Changing a nanobody against a Cobetia Imm33 domain protein

The target was an immunity protein Imm33 domain-containing protein from Cobetia, and the sequence used may be only one domain of it. The binder was a nanobody (VHH) of 119 residues.

Target sequence: MVLSELQIAMCEKHDAEYKPCMLSEIAGVAIDTVGLQPIQGVRLEGVKGETGWYLWAGDYSDTDDFFKPVHLEHIDKFFPEVKSYLGLGAGYKFIIDDEGYEDVWYEGCS

Starting nanobody sequence: EVQLVESGGGVVQPGGSLRLSCAASGSTFIRLLSAWYRQAPGKQRELVALIAFTGLIESADSVKGRFTISRVNAKDTVYLQMNSLRPEDTALYYCYMETMSRGDFYDYWGQGTLVTVSS

The two are predicted to dock like this:
Amino acid sequence: MVLSELQIAMCEKHDAEYKPCMLSEIAGVAIDTVGLQPIQGVRLEGVKGETGWYLWAGDYSDTDDFFKPVHLEHIDKFFPEVKSYLGLGAGYKFIIDDEGYEDVWYEGCS
Amino acid sequence: EVQLVESGGGVVQPGGSLRLSCAASGSTFIRLLSAWYRQAPGKQRELVALIAFTGLIESADSVKGRFTISRVNAKDTVYLQMNSLRPEDTALYYCYMETMSRGDFYDYWGQGTLVTVSS
Repeated sequence: MVLSELQIAMCEKHDAEYKPCMLSEIAGVAIDTVGLQPIQGVRLEGVKGETGWYLWAGDYSDTDDFFKPVHLEHIDKFFPEVKSYLGLGAGYKFIIDDEGYEDVWYEGCS
Repeated sequence: EVQLVESGGGVVQPGGSLRLSCAASGSTFIRLLSAWYRQAPGKQRELVALIAFTGLIESADSVKGRFTISRVNAKDTVYLQMNSLRPEDTALYYCYMETMSRGDFYDYWGQGTLVTVSS
């Protein structure tokens, strides 16, 4: 199954416009949290070269180095589970876990 | 809960230089984007320069080659070095930050620092 089809289906499920990322663009990834649950993502408006996605698992930390820059083409090394959600536009958030829990919602402006 | 305080504005002759500073204080936060905007009388606020989470820098065409944005994360400070100033650079300059705390997005504006370029 093609990833873009999975992403479009996710957007249709949530009545969202499909906003794909380029594989060369960078996401913020909390690399040290790989293997923890749940997995969470927030998409903000990105500048050129950035997806706007910030991805982590388990407990959130406010430390300056919590998120590392990761080219999206490498996401499978860290959070392969998130790929179908990455077509959701800025303002979207999700929480998923390894037991089938899924929550996706929109929180545009802060 | 985050407060941005700009400094470094003033009156300068054309061709001169100024360095603006923006200090962030308050609760712990992750800095995602820092920027300088300006607003001249009777005009809309416009982006001057930004520095993104990745270190990517973008500047308005009108200031490229003359203004340089930078940040020092250890001091929670963002700078705008303004060289070769022109009368049309006269404006109120605002610091802007996008942050994340506990998974939620917040943005903040400073009160502004006035730059006047006049002979």

The target's site was made of strands, carrying residues such as Val42, Tyr54 and Lys93, and of loops, mainly Leu44 to Glu50 and the stretch from Tyr60 to Phe67. Numbering is sequential along each chain and follows no antibody scheme. All structures and binding outcomes here were computed, and none was measured in the lab. Each candidate was made from the running best and compared with it.

1. The first candidate had arginine in place of Leu33, in the binder's CDR1. The leucine had no contacts that could be assigned, because the starting nanobody could not be placed reliably on the target. Predicted affinity rose sharply, and this became the running best. Arg33 lay against the target's Leu44, Gly46 and Val47 and hydrogen-bonded to the backbone of Glu45. Arginine probably suited this loop because its long stem can rest on nonpolar groups while its tip donates hydrogen bonds to exposed backbone.

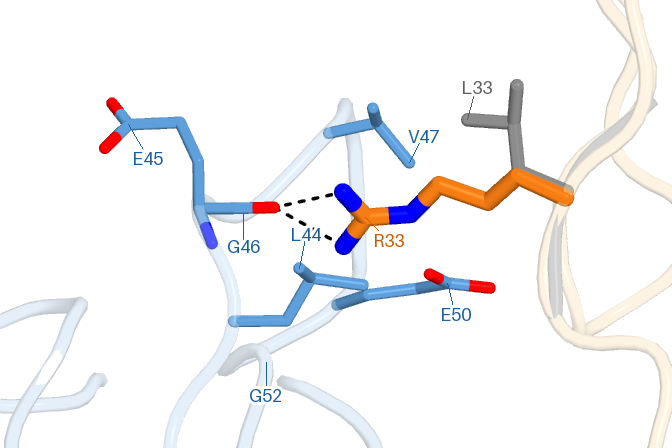
Arginine (orange) in place of Leu33 (gray), with target residues in blue, including Leu44, Glu45, Gly46 and Val47. Dashes in these pictures mark polar contacts in a single prediction; some don't hold up in repeat predictions, and the text doesn't count them.

2. Next came isoleucine in place of Arg102, a CDR3 residue that only grazed the target's Tyr60 and Asp62. The change was predicted to be severely damaging and was dropped. With isoleucine, the nanobody no longer had a reliable position on the target. Such light contacts do not explain so large a loss, although a positive charge near this acidic loop, or an effect on the shape of CDR3, may have mattered.

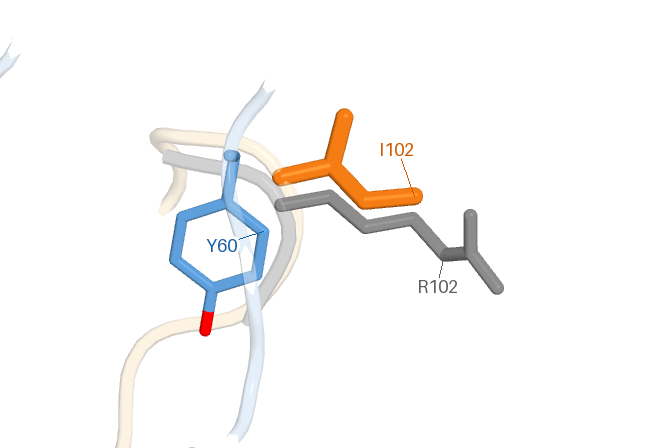
Isoleucine in place of Arg102, shown with the target's Tyr60.

3. This candidate carried arginine in place of Ser101, the neighboring CDR3 residue, which also just brushed the target's Tyr60 and Asp62. It was predicted to bind worse, so the running best stood. The arginine made only the same faint contacts and formed no salt bridge with Asp62. Placing a positive charge near an acid did not ensure that they paired, and the contacts gave no clear cause for the decline.

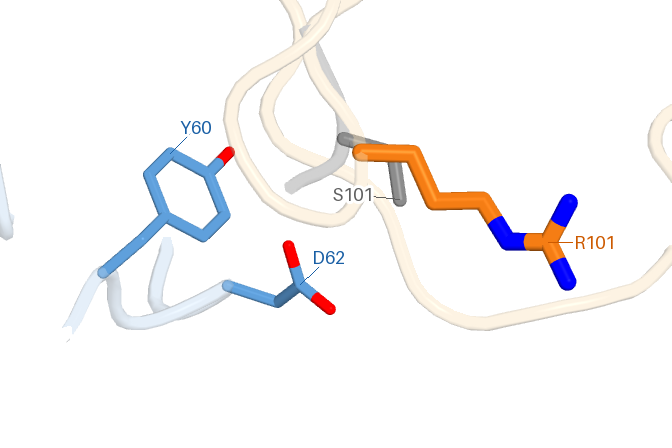
Arginine in place of Ser101, beside the target's Tyr60 and Asp62.

4. Two changes came together: methionine in place of Ser34 in CDR1, and serine in place of Thr54 in CDR2. Ser34 had no consistent contact with the target, while Thr54 sat against the target's Ile26 and Glu50 and hydrogen-bonded to Glu50 through both backbone and side chain. The pair was predicted to be highly advantageous, and both were carried forward. Met34 likewise made no lasting contact, Ser54 kept the threonine's interactions, and the binder's Leu56 gained contact with the target's Gly49. Losing a methyl group may have let CDR2 settle better, and methionine may have acted within the nanobody, but this candidate could not separate their effects.

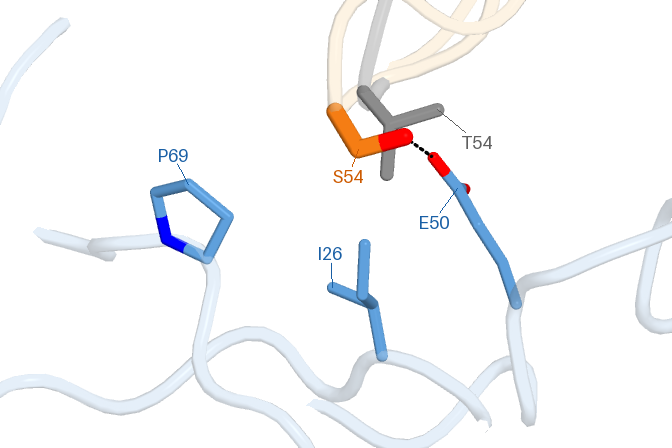
Serine in place of Thr54, with the target's Ile26, Glu50 and Pro69.

5. Here the change was serine in place of Asp104 in CDR3. The aspartate formed a salt bridge with the target's Lys93 but also lay near the negative charge of its Glu107. Predicted affinity was essentially unchanged, and the change was not kept. Ser104 hydrogen-bonded to Lys93. Elsewhere, the binder's Arg33 gained a salt bridge with the target's Glu50, while its Ser101 lost a hydrogen bond to the target's Asp62 and its Arg102 lost contact with the target's Tyr60. Giving up an attraction and a repulsion together plausibly evened out.

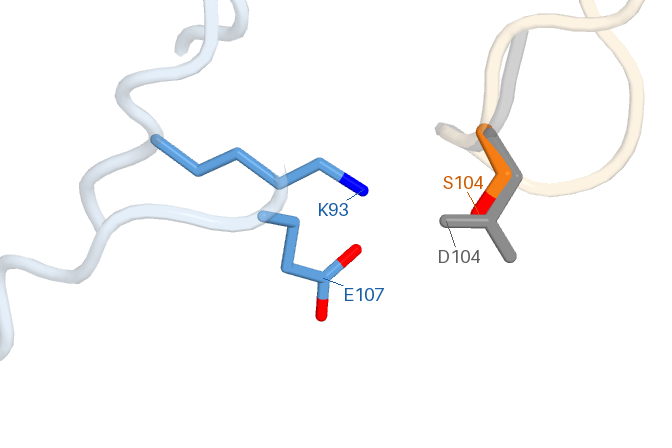
Serine in place of Asp104, near the target's Lys93 and Glu107.

6. This candidate had tryptophan in place of Phe105, a CDR3 residue that rested on the target's Val42, Arg43, Leu44 and Tyr54. Predicted affinity fell, and phenylalanine stayed. The tryptophan still reached Leu44 but otherwise lay against the target's Gly91, Lys93 and Cys109, and the binder's Arg33 lost its own contact with Leu44. The larger ring apparently did not fit where the phenyl ring had been.

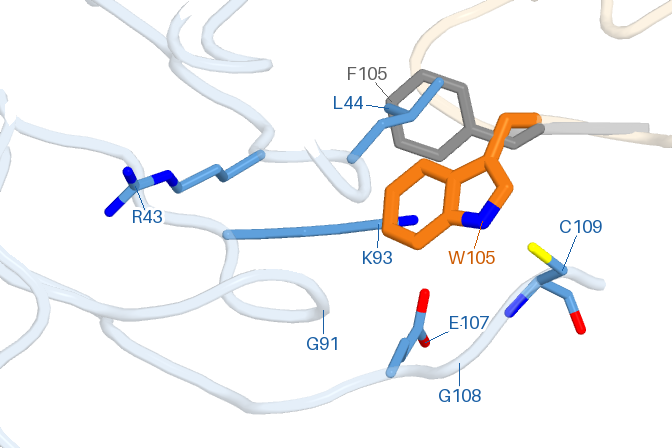
Tryptophan in place of Phe105, among target residues including Leu44, Gly91, Lys93 and Cys109.

7. Next was valine in place of Glu98 in CDR3, where the glutamate made only glancing contact with the target's Leu44. The candidate was predicted to bind better and became the running best. Val98 packed against Leu44, although the binder's Ser54 stopped packing against the target's Glu50. A compact nonpolar side chain was probably a better neighbor for leucine than a carboxylate, which is costly to shield from water without a partner.

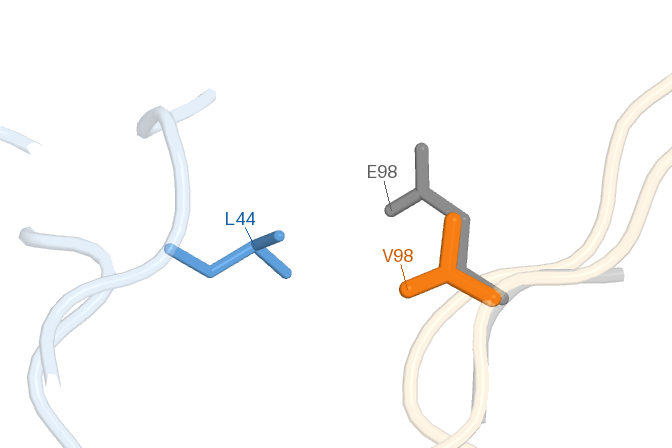
Valine in place of Glu98, beside the target's Leu44.

8. Serine in place of Asp104 was tried again, now with Val98 present. The aspartate still paired with the target's Lys93 and sat close to its Glu107. The change was predicted to be tolerated, with no gain, and was not adopted. A hydrogen bond to Lys93 again replaced the salt bridge, this time without shifts elsewhere, which supported the idea that the charge brought little net benefit.

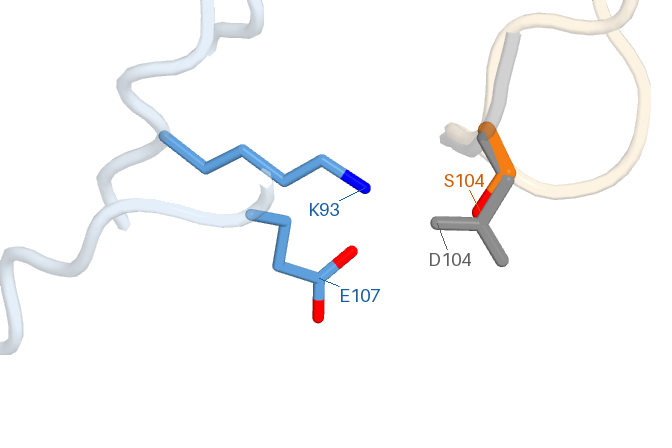
Serine in place of Asp104, with the target's Lys93 and Glu107.

9. Arginine in place of Ser101 also came up again. In the running best, this serine now hydrogen-bonded to the target's Asp62. Predicted binding stayed about level, and serine remained. The arginine only skimmed the target's Tyr60 and Asp62, as it had in candidate 3. The contacts did not explain the different outcomes, but the comparison suggested that a change's effect can depend on the rest of the sequence.

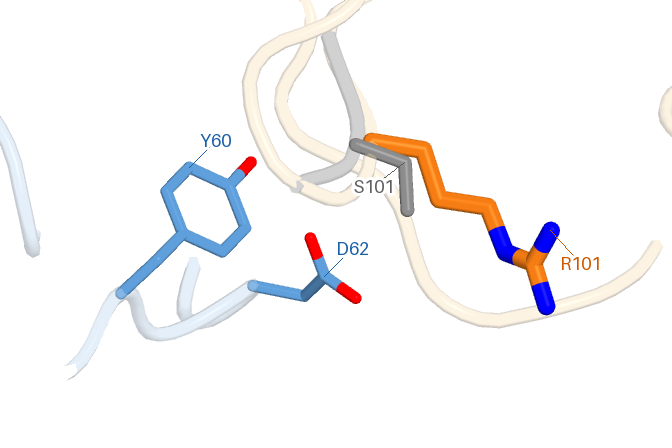
Arginine in place of Ser101, with the target's Tyr60 and Asp62.

10. This candidate combined lysine in place of Arg31 in CDR1 with serine in place of Asp104. Arg31 made a salt bridge with the target's Asp64, and Asp104 made one with the target's Lys93, near Glu107. The pair was predicted to be tolerated without improving matters, so neither was kept. Lys31 preserved the bridge to Asp64, and Ser104 hydrogen-bonded to Lys93. Either positive side chain seemed able to serve at position 31.

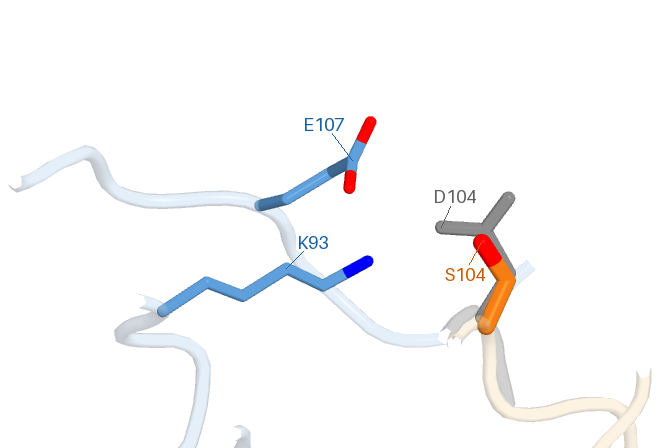
Serine in place of Asp104, shown alongside the target's Lys93 and Glu107.

11. Threonine in place of Ser54 reversed one change from candidate 4 while leaving Met34. The serine touched the target's Ile26 and hydrogen-bonded to its Glu50 through backbone and side chain. The reversal was predicted to be damaging and was discarded. Threonine packed against Ile26 and Glu50 but kept only the backbone hydrogen bond, and the binder's Ala52 and Leu56 lost their contacts with the target's Glu50 and Gly49, respectively. Serine therefore earned some of the earlier credit, perhaps because threonine's methyl group crowded this stretch of CDR2. The contribution of Met34 remained unknown.

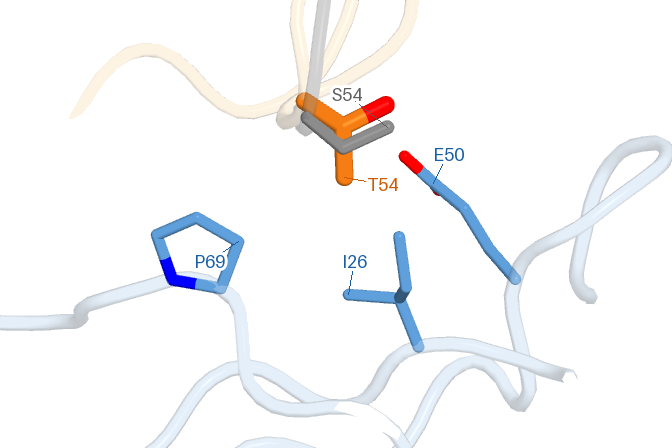
Threonine in place of Ser54, with the target's Ile26, Glu50 and Pro69.

12. Next came methionine in place of Phe105, whose ring lay on the target's Val42, Arg43, Leu44 and Tyr54. The candidate was predicted to bind worse and was set aside. Methionine reached the same residues, but the binder lost the hydrogen bonds from its Ser101 to the target's Asp62 and from its Gly103 backbone to the target's Lys93. A flexible chain may have filled this spot less firmly than a rigid ring.

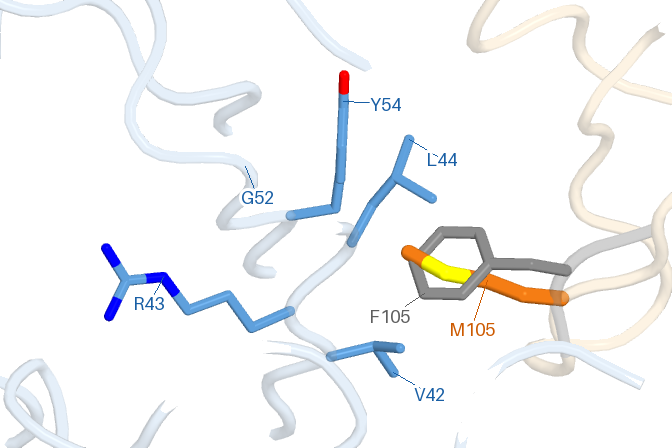
Methionine in place of Phe105, with target residues including Val42, Arg43, Leu44 and Tyr54.

13. Isoleucine in place of Phe105 put a branched side chain where the ring had covered that same target patch. Predicted affinity held about steady, and the running best kept phenylalanine. Isoleucine touched only the target's Val42 and Leu44, and the binder's Ser101 and Gly103 lost the same hydrogen bonds as with methionine. Those losses alone therefore could not account for methionine's result. Isoleucine's stiffer shape may have helped, but the contacts did not settle the matter.

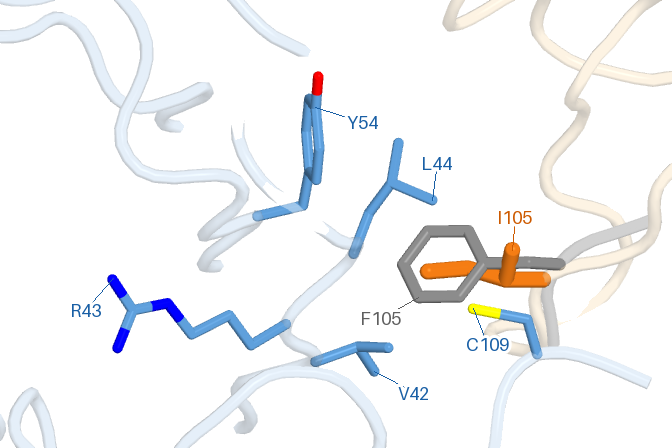
Isoleucine in place of Phe105, near target residues including Val42, Arg43, Leu44 and Tyr54.

14. Alanine in place of Phe105 left a methyl group where the ring had met the target's Val42, Arg43, Leu44 and Tyr54. Predicted affinity fell, and the change was dropped. Alanine touched only Leu44, which lost its contacts with the binder's Arg33 and Val98, and the binder's Gly103 no longer hydrogen-bonded to the target's Lys93. The position appeared to need enough nonpolar bulk to fill the space and support its neighbors.

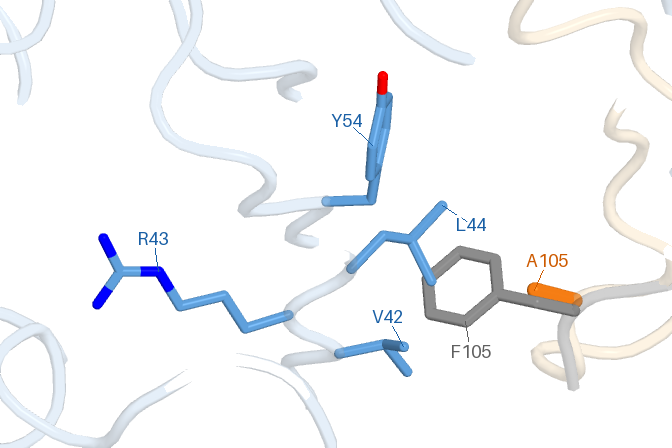
Alanine in place of Phe105, with the target's Val42, Arg43, Leu44 and Tyr54.

15. This candidate had asparagine in place of Ile30, a CDR1 residue nestled against the target's Tyr60, Asp62, Phe66 and Phe67. It was predicted to bind about equally well and was not carried forward. Asn30 hydrogen-bonded to the target's Tyr60 and to the backbone of Asp62 and Thr63, while still touching Asp62 and Phe67. This loop offered both aromatic rings and polar groups, so new hydrogen bonds probably made up for reduced nonpolar packing.

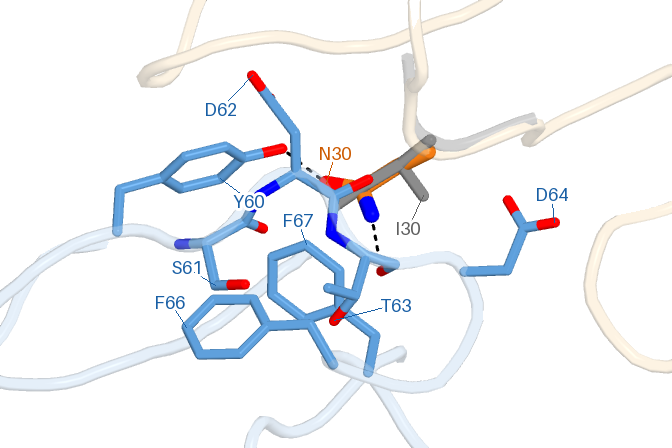
Asparagine in place of Ile30, with target residues including Tyr60, Asp62, Thr63, Phe66 and Phe67.

16. Here the change was isoleucine in place of Phe53 in CDR2. The phenylalanine lay against the target's Gly28, Tyr54, Phe67, Lys68 and Pro69, and its backbone hydrogen-bonded to the target's Glu50. The change was predicted to be damaging and was not kept. Isoleucine made only marginal contact with the target's Tyr54 and Asp64. The target's Glu50 lost its contact with the binder's Ala52 and its hydrogen bond to the Ser54 backbone. Meanwhile the binder's Arg33 gained a salt bridge with Glu50, and its Leu56 reached the target's Ile26 and Glu50. These gains apparently could not replace a flat ring spanning a broad surface.

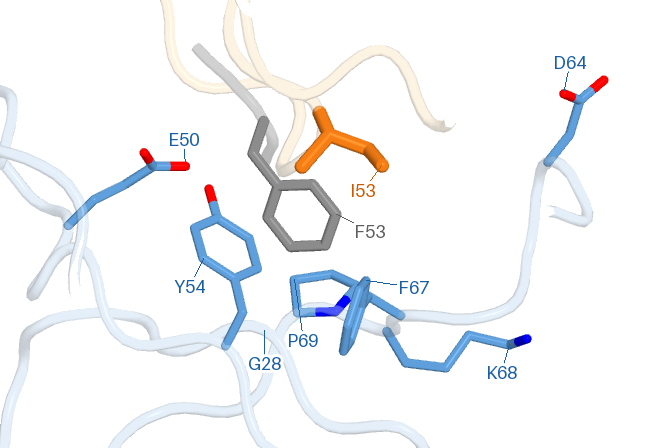
Isoleucine in place of Phe53, with target residues including Gly28, Glu50, Tyr54, Phe67, Lys68 and Pro69.

The best design overall was candidate 7, with arginine in place of Leu33, methionine in place of Ser34, serine in place of Thr54 and valine in place of Glu98. It was predicted to bind far better than the starting nanobody, and its interface was modelled with confidence.

Final nanobody sequence: EVQLVESGGGVVQPGGSLRLSCAASGSTFIRLRMAWYRQAPGKQRELVALIAFSGLIESADSVKGRFTISRVNAKDTVYLQMNSLRPEDTALYYCYMVTMSRGDFYDYWGQGTLVTVSS

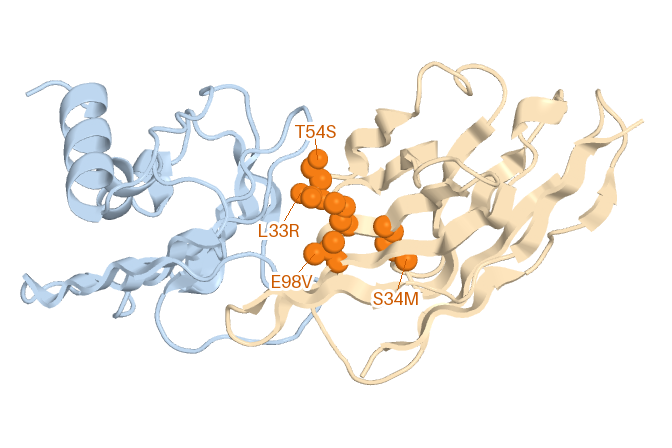
The whole final complex, with the target in pale blue, the binder in pale orange and the side chains that differ from the start as orange spheres.

Against this target, the predictions favored a binder that surrounded the target's Leu44 and Tyr54 with well-fitted nonpolar groups. The binder's Leu32 and Phe105 touched both, Val98 gave Leu44 a nonpolar neighbor, and Arg33 combined packing with a hydrogen bond to the target's backbone. Position 105 did best with phenylalanine or isoleucine. In CDR2, the predictions favored an aromatic ring at 53 and a small serine at 54, hydrogen-bonded to the target's Glu50.

Along the target's acidic loop, binder position 30 accepted isoleucine or asparagine, 31 accepted arginine or lysine, and 102 strongly preferred arginine to isoleucine. The binder's Met100 lay against the target's Val42, Trp56, Tyr60 and Phe67, though it was never varied. Opposite the target's Lys93, either aspartate or serine served at 104. The predictions argued against leucine at binder position 33, isoleucine at 53 or 102, threonine at 54, glutamate at 98, and tryptophan, methionine or alanine at 105, while arginine at 101 was neutral at best.